# Substitutions in a nanobody against a DUF3168 protein

The target was a DUF3168 domain-containing protein from Actinomycetes.

Target sequence: MTDARESADHVSVHLTDCGHQDAGAVFGVLEAVFPEAGPPRSETSPGAPGAGPMIWCMTVDTRTRLGEGAAQPGRASLSGTVTADLFGAADPVRQVKEELERAFAAELRGHVSGEHEMELRLRLATRTGS

Starting nanobody, numbered sequentially along the chain: QVQLVESGGGLVQSGDSLRLSCTASGRIGNFFYIGWYRQAPGKRRELVADITRGGIIDYADSVKGRFTISRDNTKDTVYLQMNSLKPEDTAVYYCNALDRSTLELYWGKGTQVTVSS

Predicted starting complex, target first:
Amino acid sequence: MTDARESADHVSVHLTDCGHQDAGAVFGVLEAVFPEAGPPRSETSPGAPGAGPMIWCMTVDTRTRLGEGAAQPGRASLSGTVTADLFGAADPVRQVKEELERAFAAELRGHVSGEHEMELRLRLATRTGS
Amino acid sequence: QVQLVESGGGLVQSGDSLRLSCTASGRIGNFFYIGWYRQAPGKRRELVADITRGGIIDYADSVKGRFTISRDNTKDTVYLQMNSLKPEDTAVYYCNALDRSTLELYWGKGTQVTVSS
């Protein structure tokens, strides 16, 4: 029961199709809003020297959410695009999605709702002026 | 430990089709996603297509409309149907998967696809 409650407030965030600096920018936004986020991790193939990490991961704990979406739109610049996959319960996933949409231009690429887990795939880019 | 085994590569002509298979030694439902990357000589490994546990599919822009990813959970196998092949599709194609419980990223050994003009 304890583990299920902790999982219910956690979102597994995976960033792909991006470089190290852009992954850092996305995670920086999330760490600023969700102070109990776990440290970022990166996953690489051992046999791919010079390629760098292929997937960056962070677990976000949504029980504490700071400010009114504190990230400034102009501070959240990306050099390219980032694919972000969110895995978790619907309300925590919605909260993470909202903060990413405040900081970045976000295109919904896919969505699956299950009884206990939602999947959401976003394509993130630098916001442009209106 | 999970093993991923690719098959189906080969030498073909521009415009031909190939179907790649990737079979996992464990249940593919245990991954966050499973998919295909490719690496041409002198280039970085790039995503071609993936499919998440829940069925969200994505494709690289360069292959949209020509390639189709699918899976068969009963055989623990993911397929990449490659139609209208072009010389720029020449690469080693790798299957990969991210384990849900360990967060370990597994790669197959790769299968060569060569498209001649």

Every structure and effect described here was predicted, and none was measured.

## Round 1: Y33W

With Y33W in CDR1, predicted affinity fell sharply. The binder's Tyr33 had rested against target Ile55, whereas the tryptophan variant could not be placed reliably on the target. The larger ring may have been too bulky for this site.

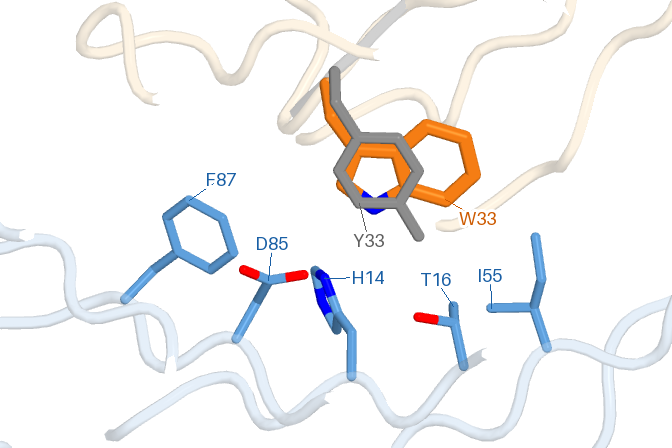
Y33W, with the old side chain in gray, the new one in orange, and target residues including His14, Ile55 and Asp85 in blue. Dashes in these pictures mark polar contacts in a single prediction; the discussion ignores those that don't recur across predictions.

## Round 2: G54R+G55R+R100Q+L105H

G54R+G55R+R100Q+L105H, spanning CDR2 and CDR3, greatly reduced predicted binding. In the starting binder, the Gly54 backbone hydrogen-bonded to target Glu119, Arg100 formed a salt bridge with target Glu117, and Leu105 lay against target Glu43 and Ile55. The variant gave no dependable complex, and no single substitution could be blamed.

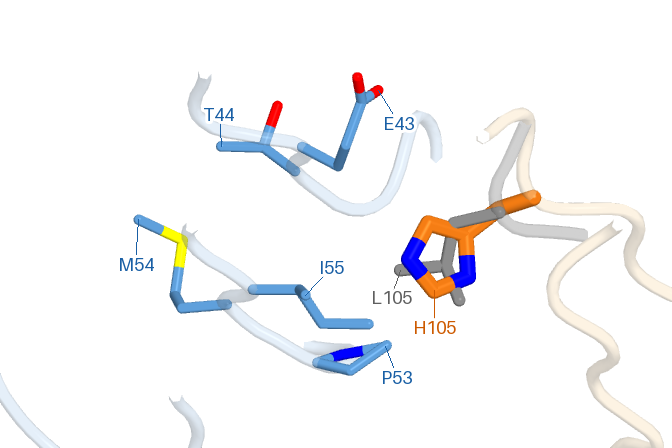
L105H beside target Glu43, Met54 and Ile55.

## Round 3: F32M+I56L+L103R+L105H

Predicted affinity fell with F32M+I56L+L103R+L105H. In CDR1, Met32 kept the phenylalanine's contact with target Phe87 but lost target His14, while CDR2's Leu56 exchanged target Arg121 for Leu120. In CDR3, His105 kept the leucine's partners, and Arg103 gained a hydrogen bond to target Ser12 and a backbone hydrogen bond with target Arg41. Lost packing, including that of binder Tyr33 against target Ile55, may have outweighed the new bonds.

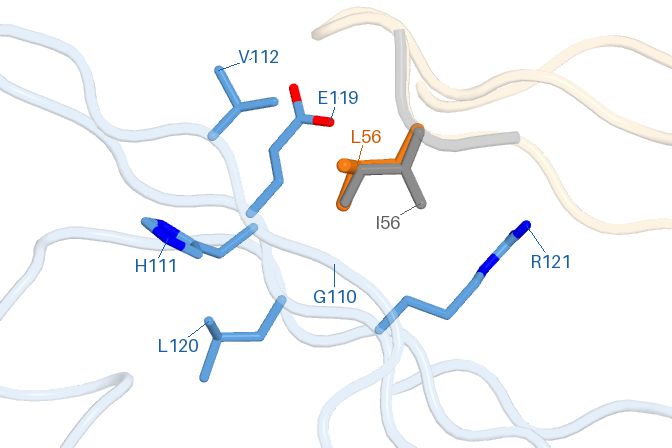
I56L with target Gly110, His111, Val112, Leu120 and Arg121.

## Round 4: G54Y

G54Y alone made predicted affinity fall steeply. Binder Gly54 had brought the CDR2 backbone within hydrogen-bonding reach of target Glu119, and with tyrosine there no trustworthy binding arrangement emerged. A rigid ring plausibly obstructed that close approach.

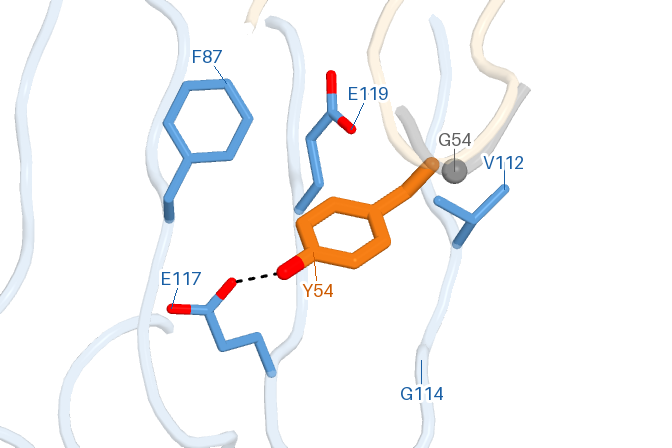
G54Y near target Val112, Glu117 and Glu119.

## Round 5: G54M

Predicted binding was reduced by G54M. The binder's Met54 preserved the backbone hydrogen bond to target Glu119 and added packing against target Val112, Ser113, Glu117 and Glu119. These contacts did not explain the loss, although a flexible chain may have been easier to accommodate than tyrosine. The starting design remained the running best.

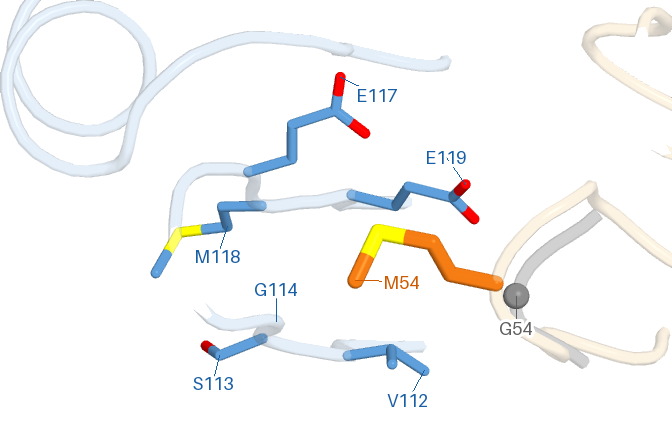
G54M alongside target Val112, Ser113, Glu117 and Glu119.

## Round 6: F32H+D50G+L98Y+L105F

F32H+D50G+L98Y+L105F altered all three CDRs, and predicted affinity fell a long way. Beforehand, binder Asp50 had paired with target Arg121, binder Phe32 and Leu98 had both touched target His14, and binder Leu105 had met target Glu43 and Ile55. Removing a salt bridge while enlarging two packing residues could have spoiled the fit, but the modelled complex was too uncertain to tell.

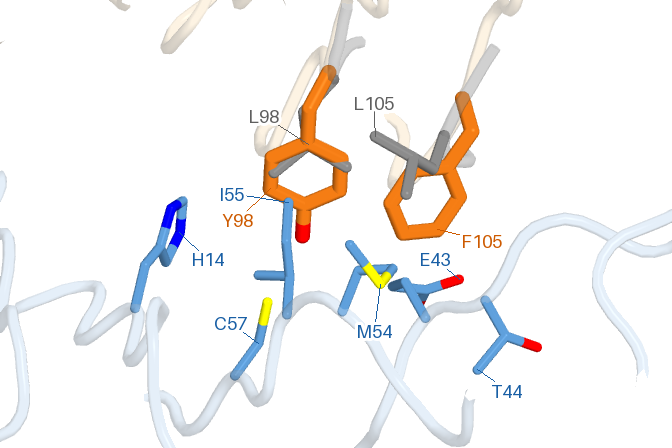
L105F and L98Y, laid onto the earlier design's pose, with target His14, Glu43, Ile55 and Cys57.

## Round 7: Y33K

Predicted affinity rose with Y33K, which became the running best. Where the tyrosine had leaned on target Ile55, binder Lys33 formed a salt bridge with target Asp85, despite the positive charge of target Arg121 nearby. Binder Thr52 also gained contact with target Phe87, while binder Asp50 came near the like-charged target Asp85. The gain could have come from the new charge pair or from removing the ring.

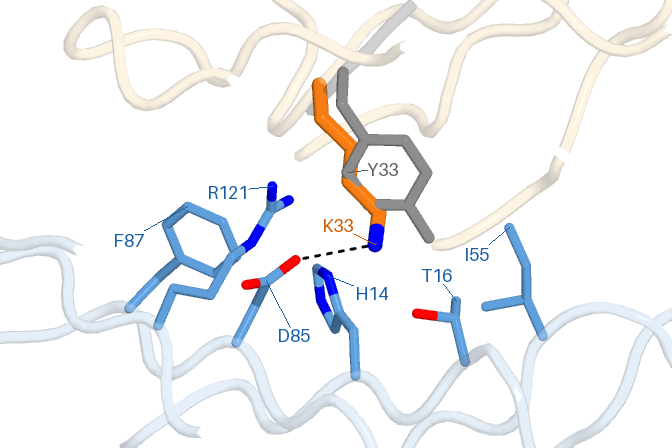
Y33K among target Ile55, Asp85, Phe87 and Arg121.

## Round 8: G29S+I56L+L98T+L103E

Adding G29S+I56L+L98T+L103E improved predicted binding, and all four substitutions joined Y33K in the running best. In CDR3, Leu103 had only grazed the target. Glu103 hydrogen-bonded to target Ser12 and Thr59, whose hydroxyl groups suit a carboxylate, and made a backbone hydrogen bond with target Arg41.

The binder's smaller Thr98 kept target His14 but lost target Cys57. Binder Leu56 retained target Gly110, His111 and Val112 while giving up Glu119 and Arg121, and binder position 29 had no lasting contact before or after. The new hydrogen bonds offered the most obvious explanation, but no substitution was tested alone.

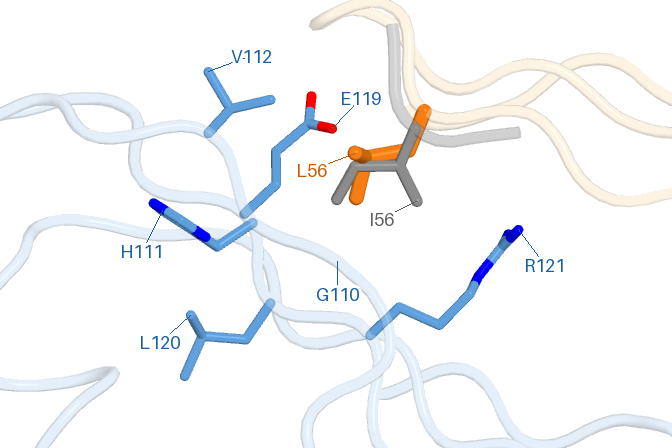
I56L facing target Gly110, His111, Val112, Glu119 and Arg121.

## Round 9: I57L

I57L left predicted binding essentially unchanged and was not kept. Both isomers at this CDR2 position merely brushed target Arg121, so their different branching probably mattered little.

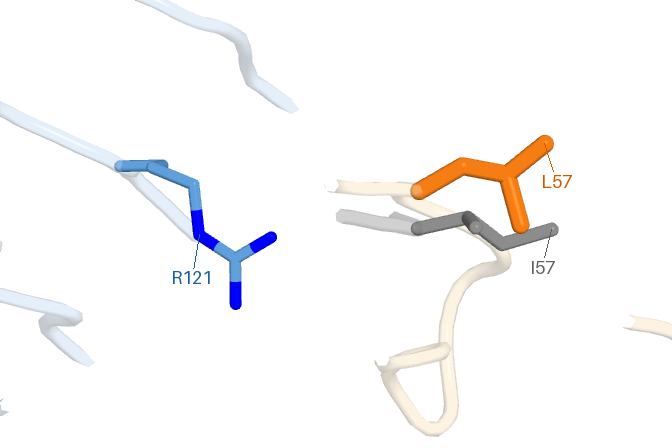
I57L next to target Arg121.

## Round 10: E104R

After E104R, predicted affinity stayed about level, and the running best stood. CDR3's Glu104 had made only glancing contact with target Arg41, and the arginine found no stable partner. Even a charge reversal seemed tolerable at the edge of the interface.

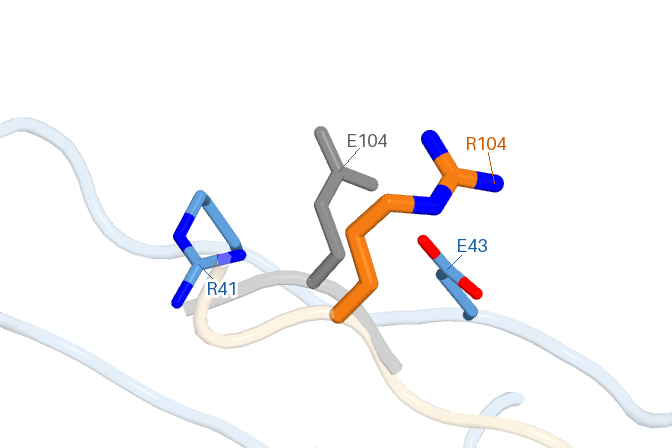
E104R with target Arg41 and Glu43.

## Round 11: G54L

Predicted binding was about the same with G54L, so glycine stayed. Binder Leu54 maintained the backbone hydrogen bond to target Glu119 and settled against target Val112, Glu117 and Glu119. As with methionine, extra contact brought no benefit. Glycine was evidently not indispensable, at least in this background.

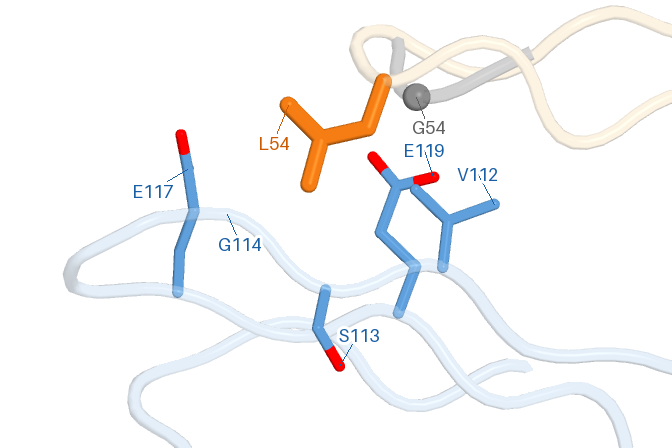
G54L beside target Val112, Glu117 and Glu119.

## Round 12: N30D

N30D made no appreciable difference to predicted affinity and was set aside. Neither side chain at this CDR1 position consistently reached the target, which probably left the added charge without a partner.

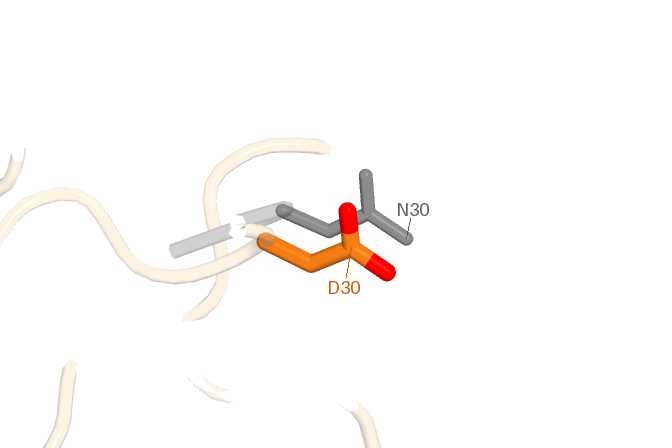
N30D, with no target residue close enough to draw.

## Round 13: F32Y+K33Y+G54L+D58N

The combination F32Y+K33Y+G54L+D58N reduced predicted binding. Binder Tyr33 gave up the salt bridge to target Asp85 for a hydrogen bond to target His14 and packing against His14 and Phe87. Elsewhere in the binder, Tyr32 kept the phenylalanine's partners, Leu54 added packing, and Asn58 touched target Arg121 while removing a negative charge near target Asp17. Since G54L alone had been neutral and tyrosine had already fared worse than lysine, K33Y was the likeliest cause.

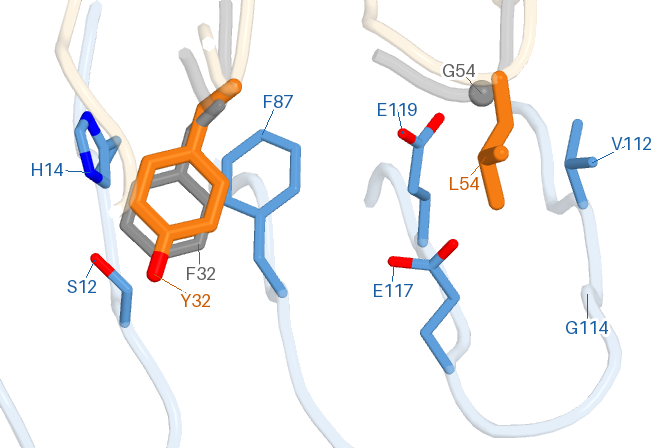
F32Y and G54L with target Ser12, His14, Phe87, Val112 and Glu119.

## Round 14: S101Q

With S101Q, predicted binding was effectively unchanged, and serine was retained. Neither residue at this CDR3 position held on to the target, so the longer polar side chain apparently had little to offer.

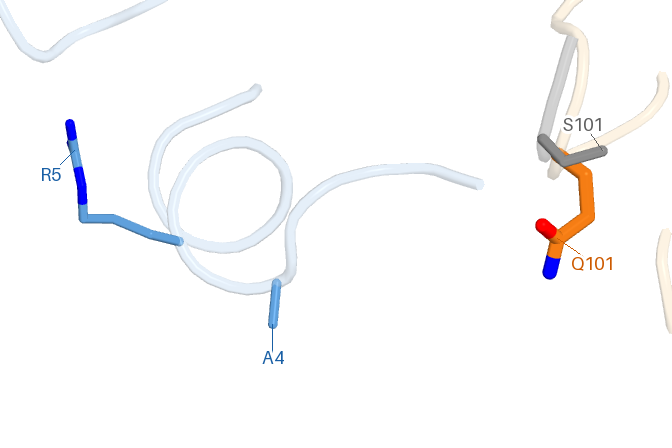
S101Q near target Ala4 and Arg5.

## Round 15: K33N

Predicted affinity held roughly steady with K33N, and the running best kept its lysine. Binder Asn33 lost the salt bridge to target Asp85 and only skimmed target His14. It also removed the like-charge encounter with target Arg121, which binder Leu56 now touched. These effects may have cancelled, suggesting that the gain in round 7 owed more to losing the ring than to forming the salt bridge.

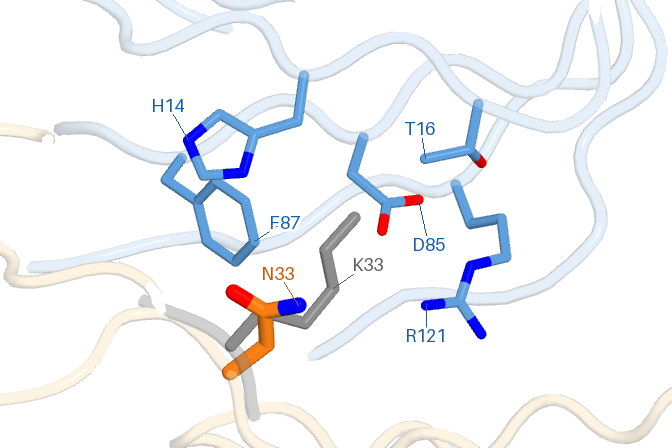
K33N among target His14, Asp85 and Arg121.

## Round 16: K33Y+L56I+T98L+E103L

K33Y+L56I+T98L+E103L caused a large fall in predicted affinity. It restored the starting binder apart from Ser29, which therefore could not sustain the improvement alone. Binder Leu103 lost the hydrogen bonds to target Ser12, Thr59 and Arg41, and binder Tyr33 lay against target His14 and Ile55 instead of pairing with Asp85. Broader packing by binder Ile56 and a recovered salt bridge from binder Asp58 to target Arg109 did not compensate.

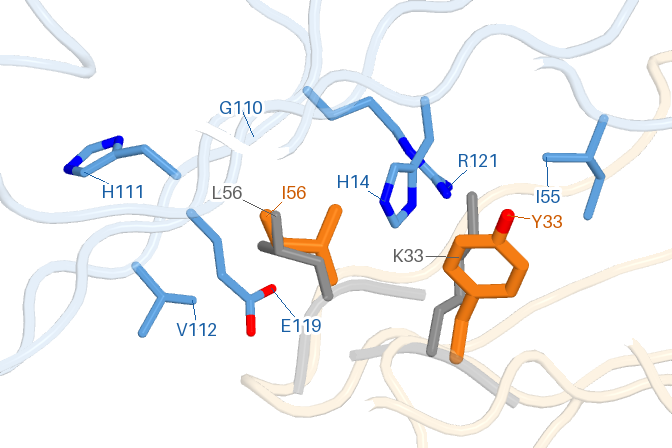
L56I and K33Y with target His14, Ile55, Val112, Glu119 and Arg121.

## Round 17: D99L

D99L left predicted binding much as it was and was not carried forward. Although its CDR3 neighbors Thr98 and Arg100 engaged the target, position 99 had no persistent contact as either aspartate or leucine.

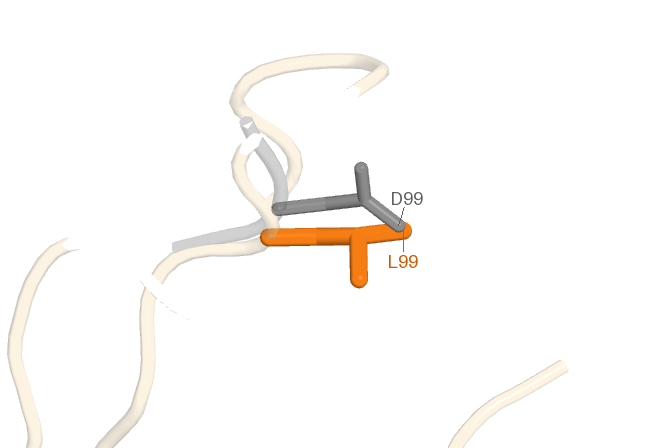
D99L, with no target residue within drawing range.

## Round 18: K33F

Predicted affinity fell with K33F. Binder Phe33 pressed against target His14, Ile55 and Phe87, but the salt bridge to target Asp85 disappeared, as did a hydrogen bond from binder Arg45 to target Ser45. Because asparagine had been tolerated without that salt bridge, the aromatic ring seemed the more likely problem.

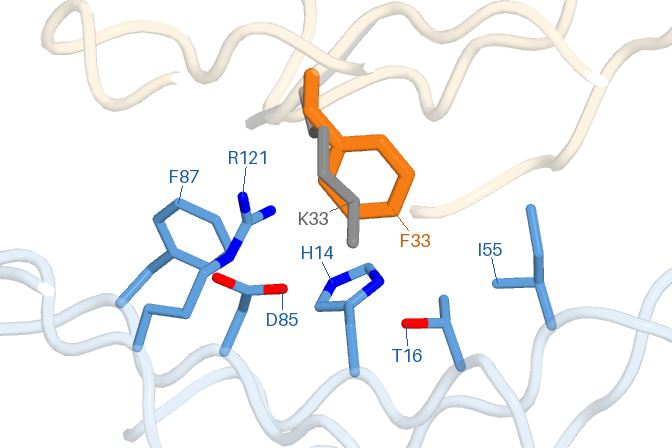
K33F with target His14, Ile55, Asp85 and Phe87.

## The final design: G29S+Y33K+I56L+L98T+L103E

The design from round 8 was the best overall. Its predicted binding was greatly improved over the start, and its interface was modelled with confidence.

Final sequence: QVQLVESGGGLVQSGDSLRLSCTASGRISNFFKIGWYRQAPGKRRELVADITRGGLIDYADSVKGRFTISRDNTKDTVYLQMNSLKPEDTAVYYCNATDRSTEELYWGKGTQVTVSS

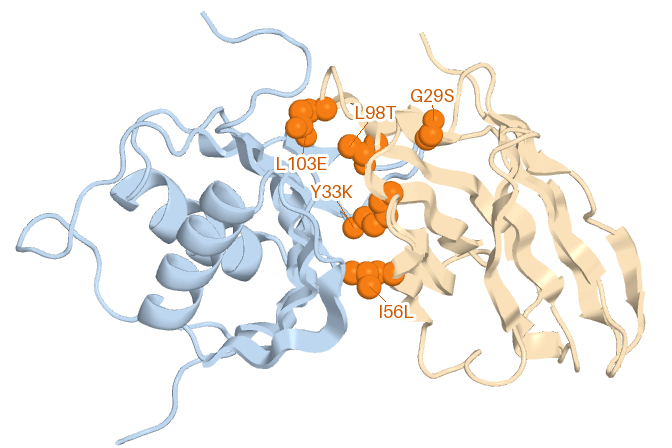
The whole final complex, with the target in pale blue, the binder in pale orange, and side chains that differ from the start as orange spheres.

## What this target wants from a binder

The predictions favored a polar, non-aromatic side chain at binder position 33, near target Asp85 and Arg121, with lysine and asparagine serving about equally. They also favored binder Glu103, hydrogen-bonded to target Ser12 and Thr59, though only as tested together with binder Ser29, Leu56 and Thr98.

The rest of the modelled interface combined packing with polar pairing, although most of these positions were never varied alone. Binder Phe32 covered target His14 and Phe87, and binder Leu56 lay along target Gly110 to Val112. The binder's large Tyr37, Leu105 and Trp107 covered the patch formed by target Glu43, Met54 and Ile55. Binder Arg53 and Arg100 supplied positive charge to target Glu117, binder Asp50 paired with target Arg121, and binder Thr52 and the Gly54 backbone hydrogen-bonded to target Glu119.

The predictions argued against aromatic residues at binder position 33 and against tyrosine or methionine at 54, where glycine sufficed and leucine was tolerated. The substitutions tried at peripheral binder positions 30, 57, 99, 101 and 104 offered no predicted gain.